# Nanobody substitutions against a Microbotryum ABM domain-containing protein

Target sequence: MAMPHPSYNEPFIQLALLTVKEGQGDLAQPLLSKVRQCAESDQEPRCLTFRTSRGSKEDGKGDEFTVYEEYASREALTVHRGLDAFLALANSGLIIKKELILGNEFK

Starting nanobody sequence: QVQLVESGGGLVQPGGSLRLSCAASRSLSSLFYVGWYRQAPGKERESVASHFGDGFTGYADSVKGRFTISRDNAKNTVYLQMNSLKPEDTAVYYCTTLLRGSTEFSWGQGTQVTVSS

Backbone model:
């Protein structure tokens, strides 16, 4: 199944499905909250949407996170991935699996 | 490496206050993140409050408005001010940190907070 690859100058959606080390979801959540705070700040004026959710602990999914991201361009995602908050989470050793789904919003 | 020492726990009546301290062996500017966590008997460890180096803070819903995290750079210490304490706040409280650039969290040994009449 081919995934769409947006052009440099058009908006796109990234859905990130993150699996964290068993039992470590409570360590990951504050780091991801910081990533969101930065994405919503003046540091990332071209990040249009950044929404975070955590799987239900009741369902045994408390170590699984979903991030819905919208960027105005591919360059905006590159900026996002270079910031301290992103790198702190990415380099923390907490994330053991990551699936990225690229797409376009429809109404 | 960074070492963390918690203090300030104790026995307090419902409605009372305590201030927990987390003293760090390194300058707070070298820490990306300091977090307070707690674990009650028979429960999983849960996040309570977070403080990032740029001043951004976060709180669990169950403690918002009652607990305040703060820092004192001169003393290399992060505080958790706990007001309007409830029996449900009874737990061992731990602080943890992530050094800038580190791949590992460092943990303190914990301090007991007991809220009981």
């Amino acid at each position: 199944m081919a995934m769409p690859h947006p052009s440099y100058n058009e908006p796109f959606i990234q859905l990130a499905l993150l699996t964290v080390k068993e039992g470590q979801g409570d360590l990951a959540q504050p780091l991801l909250s910081k990533v969101r705070q930065c994405a919503e700040s003046d540091q990332e004026p071209r990040c249009l949407t950044f929404r975070t959710s955590r799987g239900s602990k009741e369902d045994g999914k408390g170590d699984e996170f979903t991030v819905y991201e919208e960027y105005a361009s591919r360059e905006a995602l590159t900026v996002h991935r270079g910031l301290d908050a992103f790198l702190a989470l990415a380099n923390s050793g907490l994330i053991i699996k990551k699936e990225l789904i690229l797409g376009n919003e429809f109404k | 490496q960074v070492q963390l020492v918690e203090s300030g726990g104790g026995l307090v009546q419902p409605g009372g206050s305590l201030r927990l301290s987390c003293a760090a062996s390194r300058s707070l500017s070298s820490l990306f993140y300091v977090g307070w966590y707690r674990q009650a008997p028979g429960k999983e460890r849960e996040s309570v409050a977070s403080h990032f180096g740029d001043g951004f803070t976060g709180y669990a819903d169950s403690v918002k408005g009652r607990f305040t995290i703060s820092r004192d750079n001169a003393k290399n210490t992060v505080y958790l001010q706990m007001n309007s304490l409830k029996p449900e706040d009874t737990a061992v409280y731990y602080c943890t940190t992530l050094l800038r650039g580190s791949t590992e969290f460092s943990w303190g040994q914990g301090t007991q907070v007991t809220v009981s009449s």

The site on this Microbotryum ABM domain-containing protein comprises a helical stretch from Asp26 to Gln37, a second from Asp84 to Asn91, and the loop from Ser92 to Leu94. Numbering is sequential along each chain, including the nanobody. All structures and binding effects described here are computed, not measured.

In the starting binder, Phe32 and Tyr33 of CDR1 and Phe105 of CDR3 gather around target Leu31. In CDR2, Phe52, Asp54 and Phe56 surround target Lys34. Framework residues Tyr37 and Ser47 hydrogen-bond to target Asp26, and Trp107 rests against target Leu27.

## Trial 1: Phe32Tyr and Phe52Asp

With Phe32Tyr and Phe52Asp, predicted affinity is much lower than for the starting design. The original rings cover target Leu31, Ala85 and Ala88 (Phe32) and Pro30, Leu31 and Lys34 (Phe52). The variant cannot be placed reliably. A carboxylate beside proline and leucine is plausibly costly, but neither substitution is isolated.

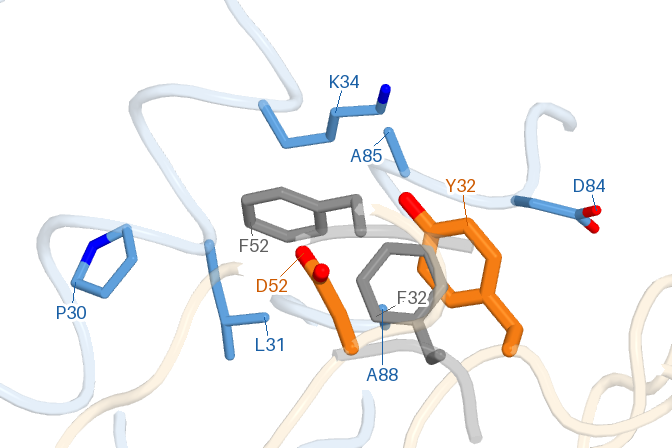
Phe32Tyr and Phe52Asp near target Leu31, Lys34 and Ala88, with old side chains gray, new ones orange and target residues blue. Dashes in these pictures mark polar contacts in a single prediction; the discussion ignores those that don't recur across predictions.

## Trial 2: Phe52Glu and Phe56Gln

Phe52Glu with Phe56Gln gives lower predicted affinity. Both rings lie against target Lys34, and Phe56 also reaches Gln37. Polar replacements may cover the lysine's hydrocarbon stem poorly, although the variant's contacts are uncertain.

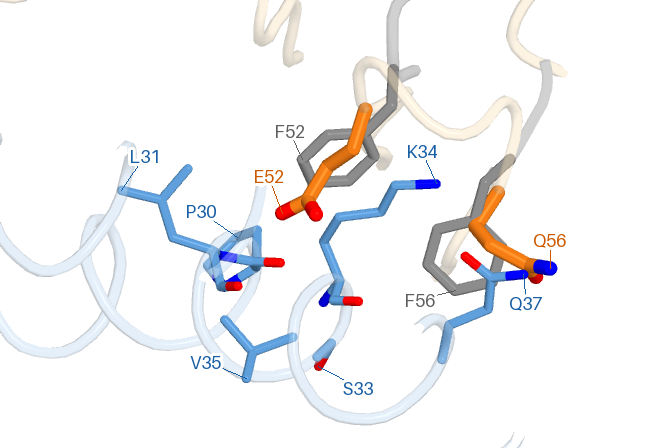
Phe52Glu and Phe56Gln laid onto the earlier pose, with target Pro30, Lys34 and Gln37.

## Trial 3: Tyr33Glu and Thr103Arg

Predicted affinity is much lower for Tyr33Glu with Thr103Arg. Tyr33 covers target Pro30 and Leu31, while Thr103 in CDR3 meets target Asn91. No dependable pose emerges; charge on the nonpolar patch or bulk beside the asparagine could be responsible.

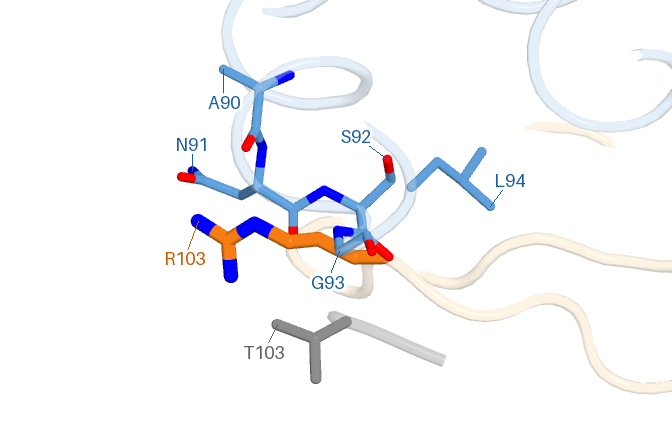
Thr103Arg laid onto the earlier pose, with target Asn91, Ser92 and Gly93.

## Trial 4: Asp54Asn

Asp54Asn alone leaves predicted affinity much lower, and the binding mode is unresolved. Asp54 forms a salt bridge with target Lys34. Asparagine is similar in size but neutral, which suggests that the charge matters.

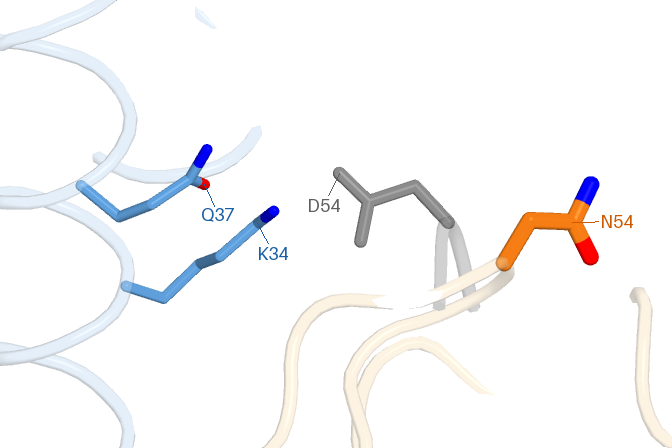
Asp54Asn laid onto the earlier pose, with target Lys34 and Gln37.

## Trial 5: Asp54Glu

For Asp54Glu, predicted affinity is lower, though less severely than with asparagine. Glutamate keeps the charge but adds a methylene group. Its position is uncertain, but the result suggests that pairing with target Lys34 depends on reach as well as charge.

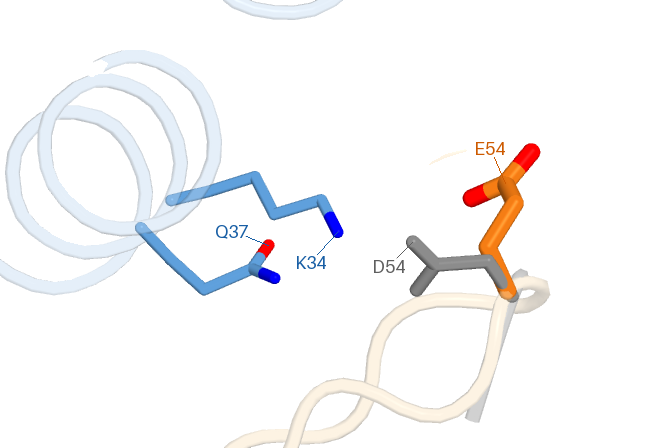
Asp54Glu laid onto the earlier pose, with target Lys34 and Gln37.

## Trial 6: Tyr33Lys and Ser50Arg

Combining Tyr33Lys and Ser50Arg results in much lower predicted affinity. Tyr33 lies over target Pro30 and Leu31, and Ser50 in CDR2 only grazes Pro30. The variant has no trustworthy placement, perhaps because long cationic side chains suit this nonpolar surface poorly.

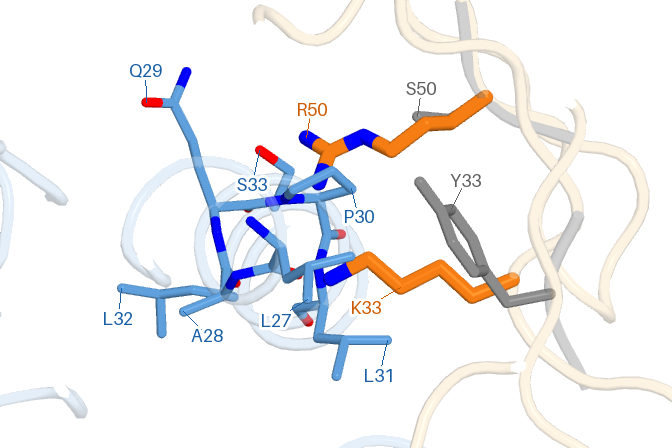
Tyr33Lys and Ser50Arg laid onto the earlier pose, with target Leu27, Pro30 and Leu31.

## Trial 7: Phe105Trp

With Phe105Trp, predicted affinity is higher. Tryptophan keeps phenylalanine's contacts with target Leu27, Leu31 and Leu94 and adds a hydrogen bond to the backbone of target Ser92. The indole seems suited to this spot, offering a broad nonpolar face and an NH donor.

Elsewhere in CDR3, Leu98 now presses against target Ser92 and Arg100 forms a salt bridge with target Asp84, which may also contribute. This variant becomes the best design so far and the basis for comparison.

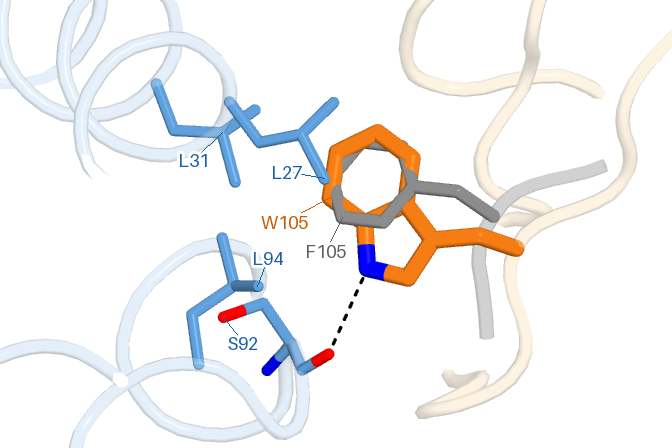
Phe105Trp with target Leu27, Leu31, Ser92 and Leu94.

## Trial 8: Ser102Thr

Ser102Thr leaves predicted affinity essentially unchanged. Serine at this CDR3 position only brushes target Asn91 and Ser92, and threonine only Asn91, so the added methyl group probably has little to engage. Ser102 is retained.

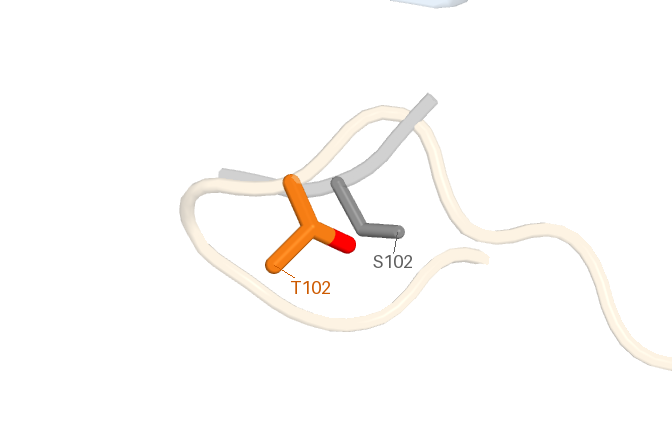
Ser102Thr, with no target residue close enough to be drawn.

## Trial 9: Ser50Arg and Phe56Tyr

Predicted affinity is much lower when Ser50Arg accompanies Phe56Tyr, and the complex is poorly defined. Arginine replaces a small residue beside target Pro30, while tyrosine adds a hydroxyl to the ring against target Lys34 and Gln37. Both variants containing Arg50 fare badly, hinting at crowding, but it is never tested alone.

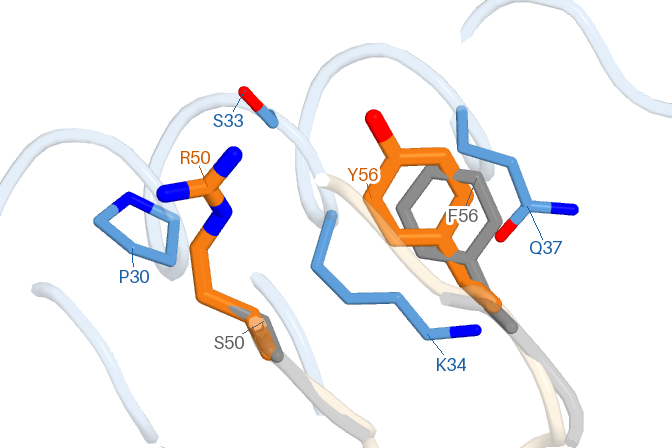
Ser50Arg and Phe56Tyr laid onto the earlier pose, with target Pro30, Lys34 and Gln37.

## Trial 10: Thr103Pro and Trp105Pro

Thr103Pro with Trp105Pro yields much lower predicted affinity and no reliable pose. Thr103 now only skims target Asn91 to Gly93, but Trp105 supplies the leucine contacts and the hydrogen bond to target Ser92. Removing the indole is a likely cost, and the prolines may also distort CDR3.

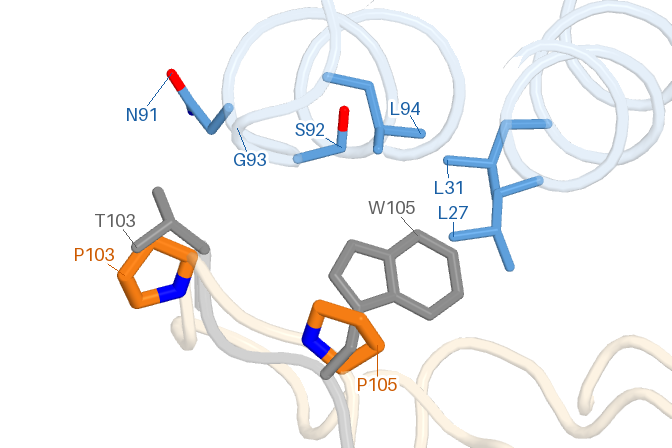
Thr103Pro and Trp105Pro laid onto the earlier pose, with target Leu27, Leu31, Ser92 and Leu94.

## Trial 11: Tyr33Phe and Phe52Gln

The pair Tyr33Phe and Phe52Gln has much lower predicted affinity. Both original rings contact target Pro30 and Leu31; the new contacts cannot be assigned. Losing the ring at 52 is a greater chemical change than losing the hydroxyl at 33, but this trial cannot separate them.

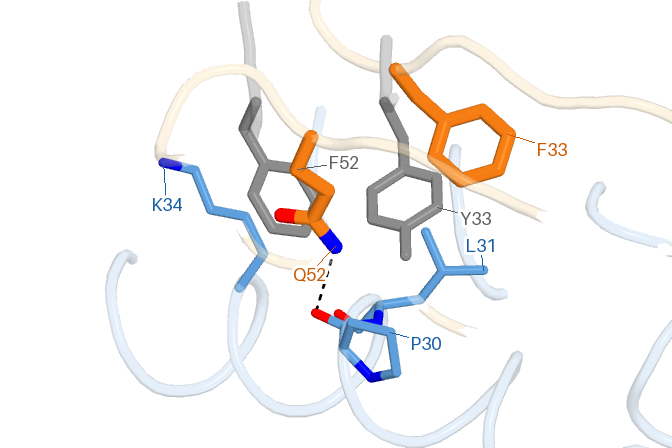
Tyr33Phe and Phe52Gln with target Pro30, Leu31 and Lys34.

## Trial 12: Leu98Ile

With Leu98Ile, predicted affinity is much lower and placement is uncertain. Leu98 lies against target Ser92, a modest contact that does not explain so large an effect. Isoleucine branches closer to the backbone and might disturb the shape of CDR3.

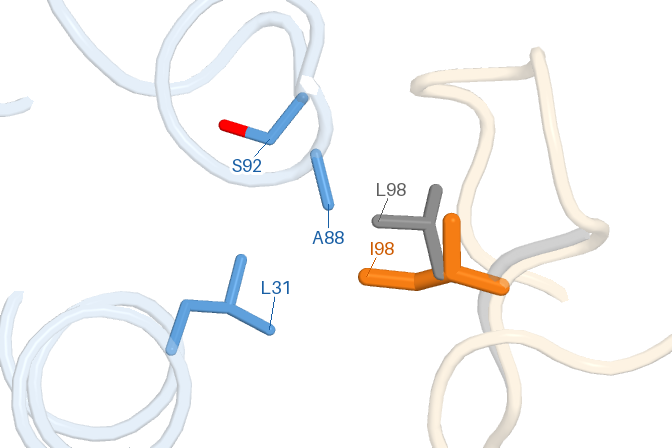
Leu98Ile laid onto the earlier pose, with target Leu31, Ala88 and Ser92.

## Trial 13: Phe32Ile and Tyr33Phe

Phe32Ile together with Tyr33Phe gives lower predicted affinity. In the best design so far, Phe32 spans target Leu31, Asp84, Ala85 and Ala88; isoleucine keeps only Ala88. Phe33 holds target Leu31 but loses Pro30. Reduced coverage by CDR1 is a plausible cause, and either substitution could contribute.

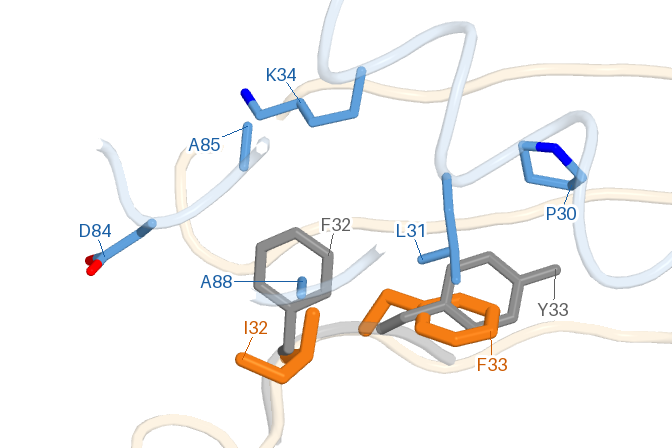
Phe32Ile and Tyr33Phe with target Pro30, Leu31, Ala85 and Ala88.

## Trial 14: Asp54Gln and Arg100Phe

For Asp54Gln with Arg100Phe, predicted affinity is much lower. Neutral side chains replace the salt-bridge partners of target Lys34 and Asp84, respectively, and no convincing pose is found. This fits the earlier results at position 54, leaving the importance of Arg100 open.

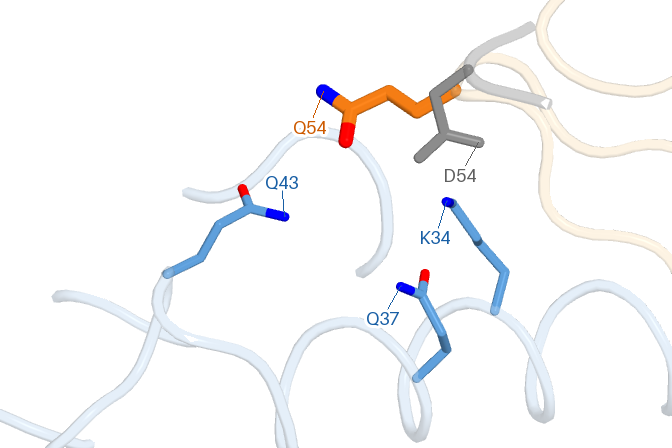
Asp54Gln laid onto the earlier pose, with target Lys34 and Gln37.

## Trial 15: Phe32Tyr and Thr103Ser

With Phe32Tyr and Thr103Ser, predicted affinity is much higher. Tyr32 keeps target Leu31 and Ala88 but gives up Asp84 and Ala85. The smaller Ser103 settles against target Ser92, which threonine only skims. Binder Phe56 gains target Ser33, while Leu98 loosens from Ser92 and the salt bridge between Arg100 and target Asp84 disappears.

These mixed changes do not readily explain the size of the gain, and neither substitution can be credited alone. Both are carried forward with Trp105 in the new best design so far.

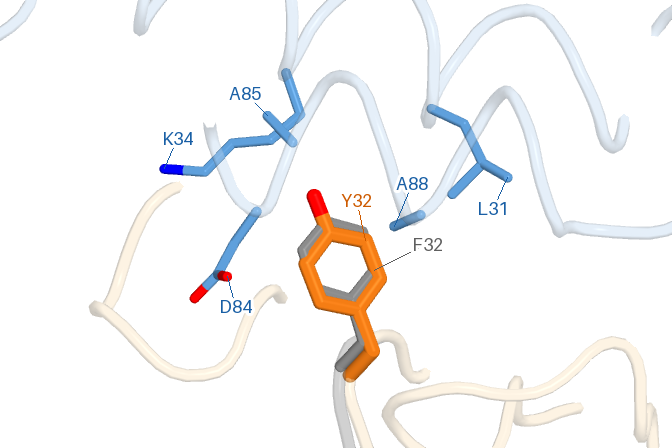
Phe32Tyr with target Leu31, Asp84, Ala85 and Ala88.

## Trial 16: Leu98Met and Trp105Asn

Leu98Met with Trp105Asn leaves predicted affinity much lower. Asn105 only grazes target Leu27, losing the tryptophan's close leucine contacts and its hydrogen bond to Ser92. Leu98 lightly touches target Leu31, Ala88 and Ser92, and methionine only Leu31. The binder shifts, and its Tyr33 loses target Pro30. Loss of the indole is the likelier cause, though it is not isolated.

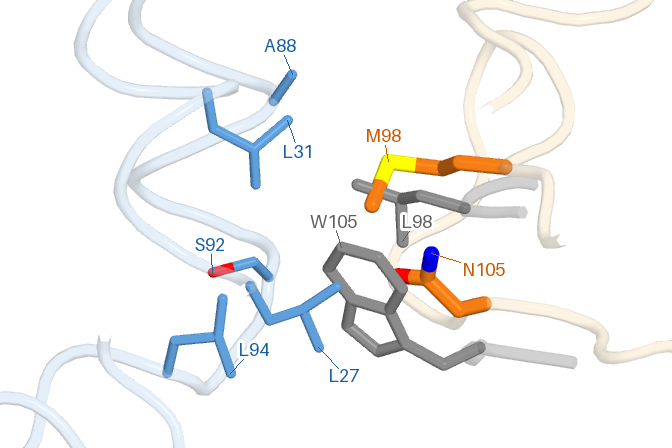
Leu98Met and Trp105Asn with target Leu27, Leu31, Ser92 and Leu94.

## Trial 17: Ser103Pro

Predicted affinity is much lower with Ser103Pro, and the binding mode is unclear. Serine sits against target Ser92. Proline removes the hydroxyl and backbone NH and restricts the chain, which may keep CDR3 from fitting against the target loop.

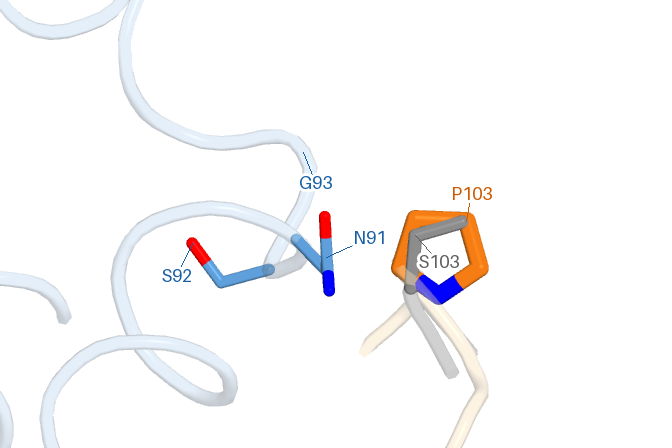
Ser103Pro laid onto the earlier pose, with target Asn91, Ser92 and Gly93.

## Trial 18: Phe52Gln

Phe52Gln on its own gives much lower predicted affinity, without a dependable pose. Phe52 covers target Pro30, Leu31 and Lys34. Together with the aspartate and glutamate variants, this suggests that a polar side chain cannot replace the ring on this largely nonpolar surface.

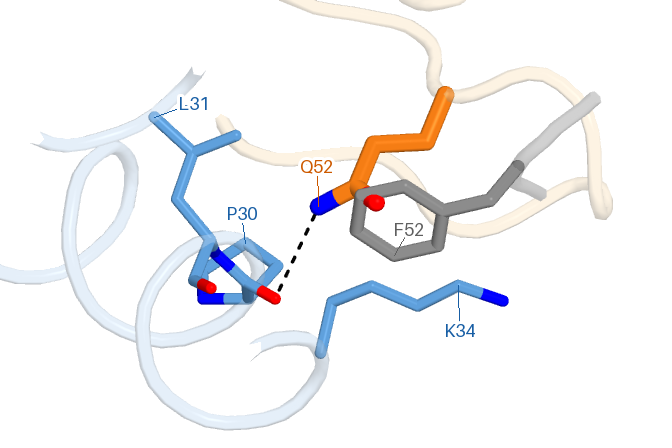
Phe52Gln with target Pro30, Leu31 and Lys34.

## Final design

The best design overall comes from trial 15 and carries Phe32Tyr, Thr103Ser and Phe105Trp. Its predicted affinity is much higher than that of the starting design, and its interface is modelled with confidence.

Final nanobody sequence: QVQLVESGGGLVQPGGSLRLSCAASRSLSSLYYVGWYRQAPGKERESVASHFGDGFTGYADSVKGRFTISRDNAKNTVYLQMNSLKPEDTAVYYCTTLLRGSSEWSWGQGTQVTVSS

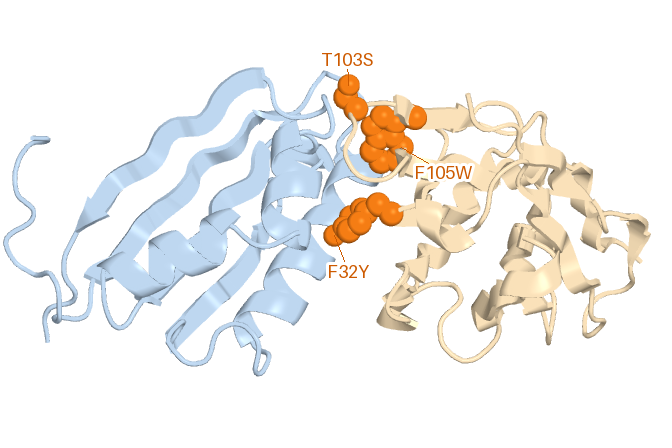
The final complex, with the target pale blue, the binder pale orange and the side chains that differ from the start as orange spheres.

## What the target wants from a binder

The predictions favor aromatic cover over target Leu27, Pro30, Leu31 and Leu94, supplied by binder positions 32, 33, 52 and 105. Tryptophan at 105 also hydrogen-bonds to the target Ser92 backbone. At target Lys34, they favor a short acidic partner, Asp54, flanked by Phe52 and Phe56. Tyr32 and Ser103 are favored as a pair, with the serine against the target loop. Framework Tyr37, Ser47 and Trp107 hold target Asp26 and Leu27 in both the starting and final models, but are never varied.

The predictions argue against glutamine at 52, asparagine or glutamate at 54, isoleucine at 98 and proline at 103. Evidence from paired substitutions also suggests avoiding charge at 33 or 52, arginine at 50 and small replacements for the ring at 105.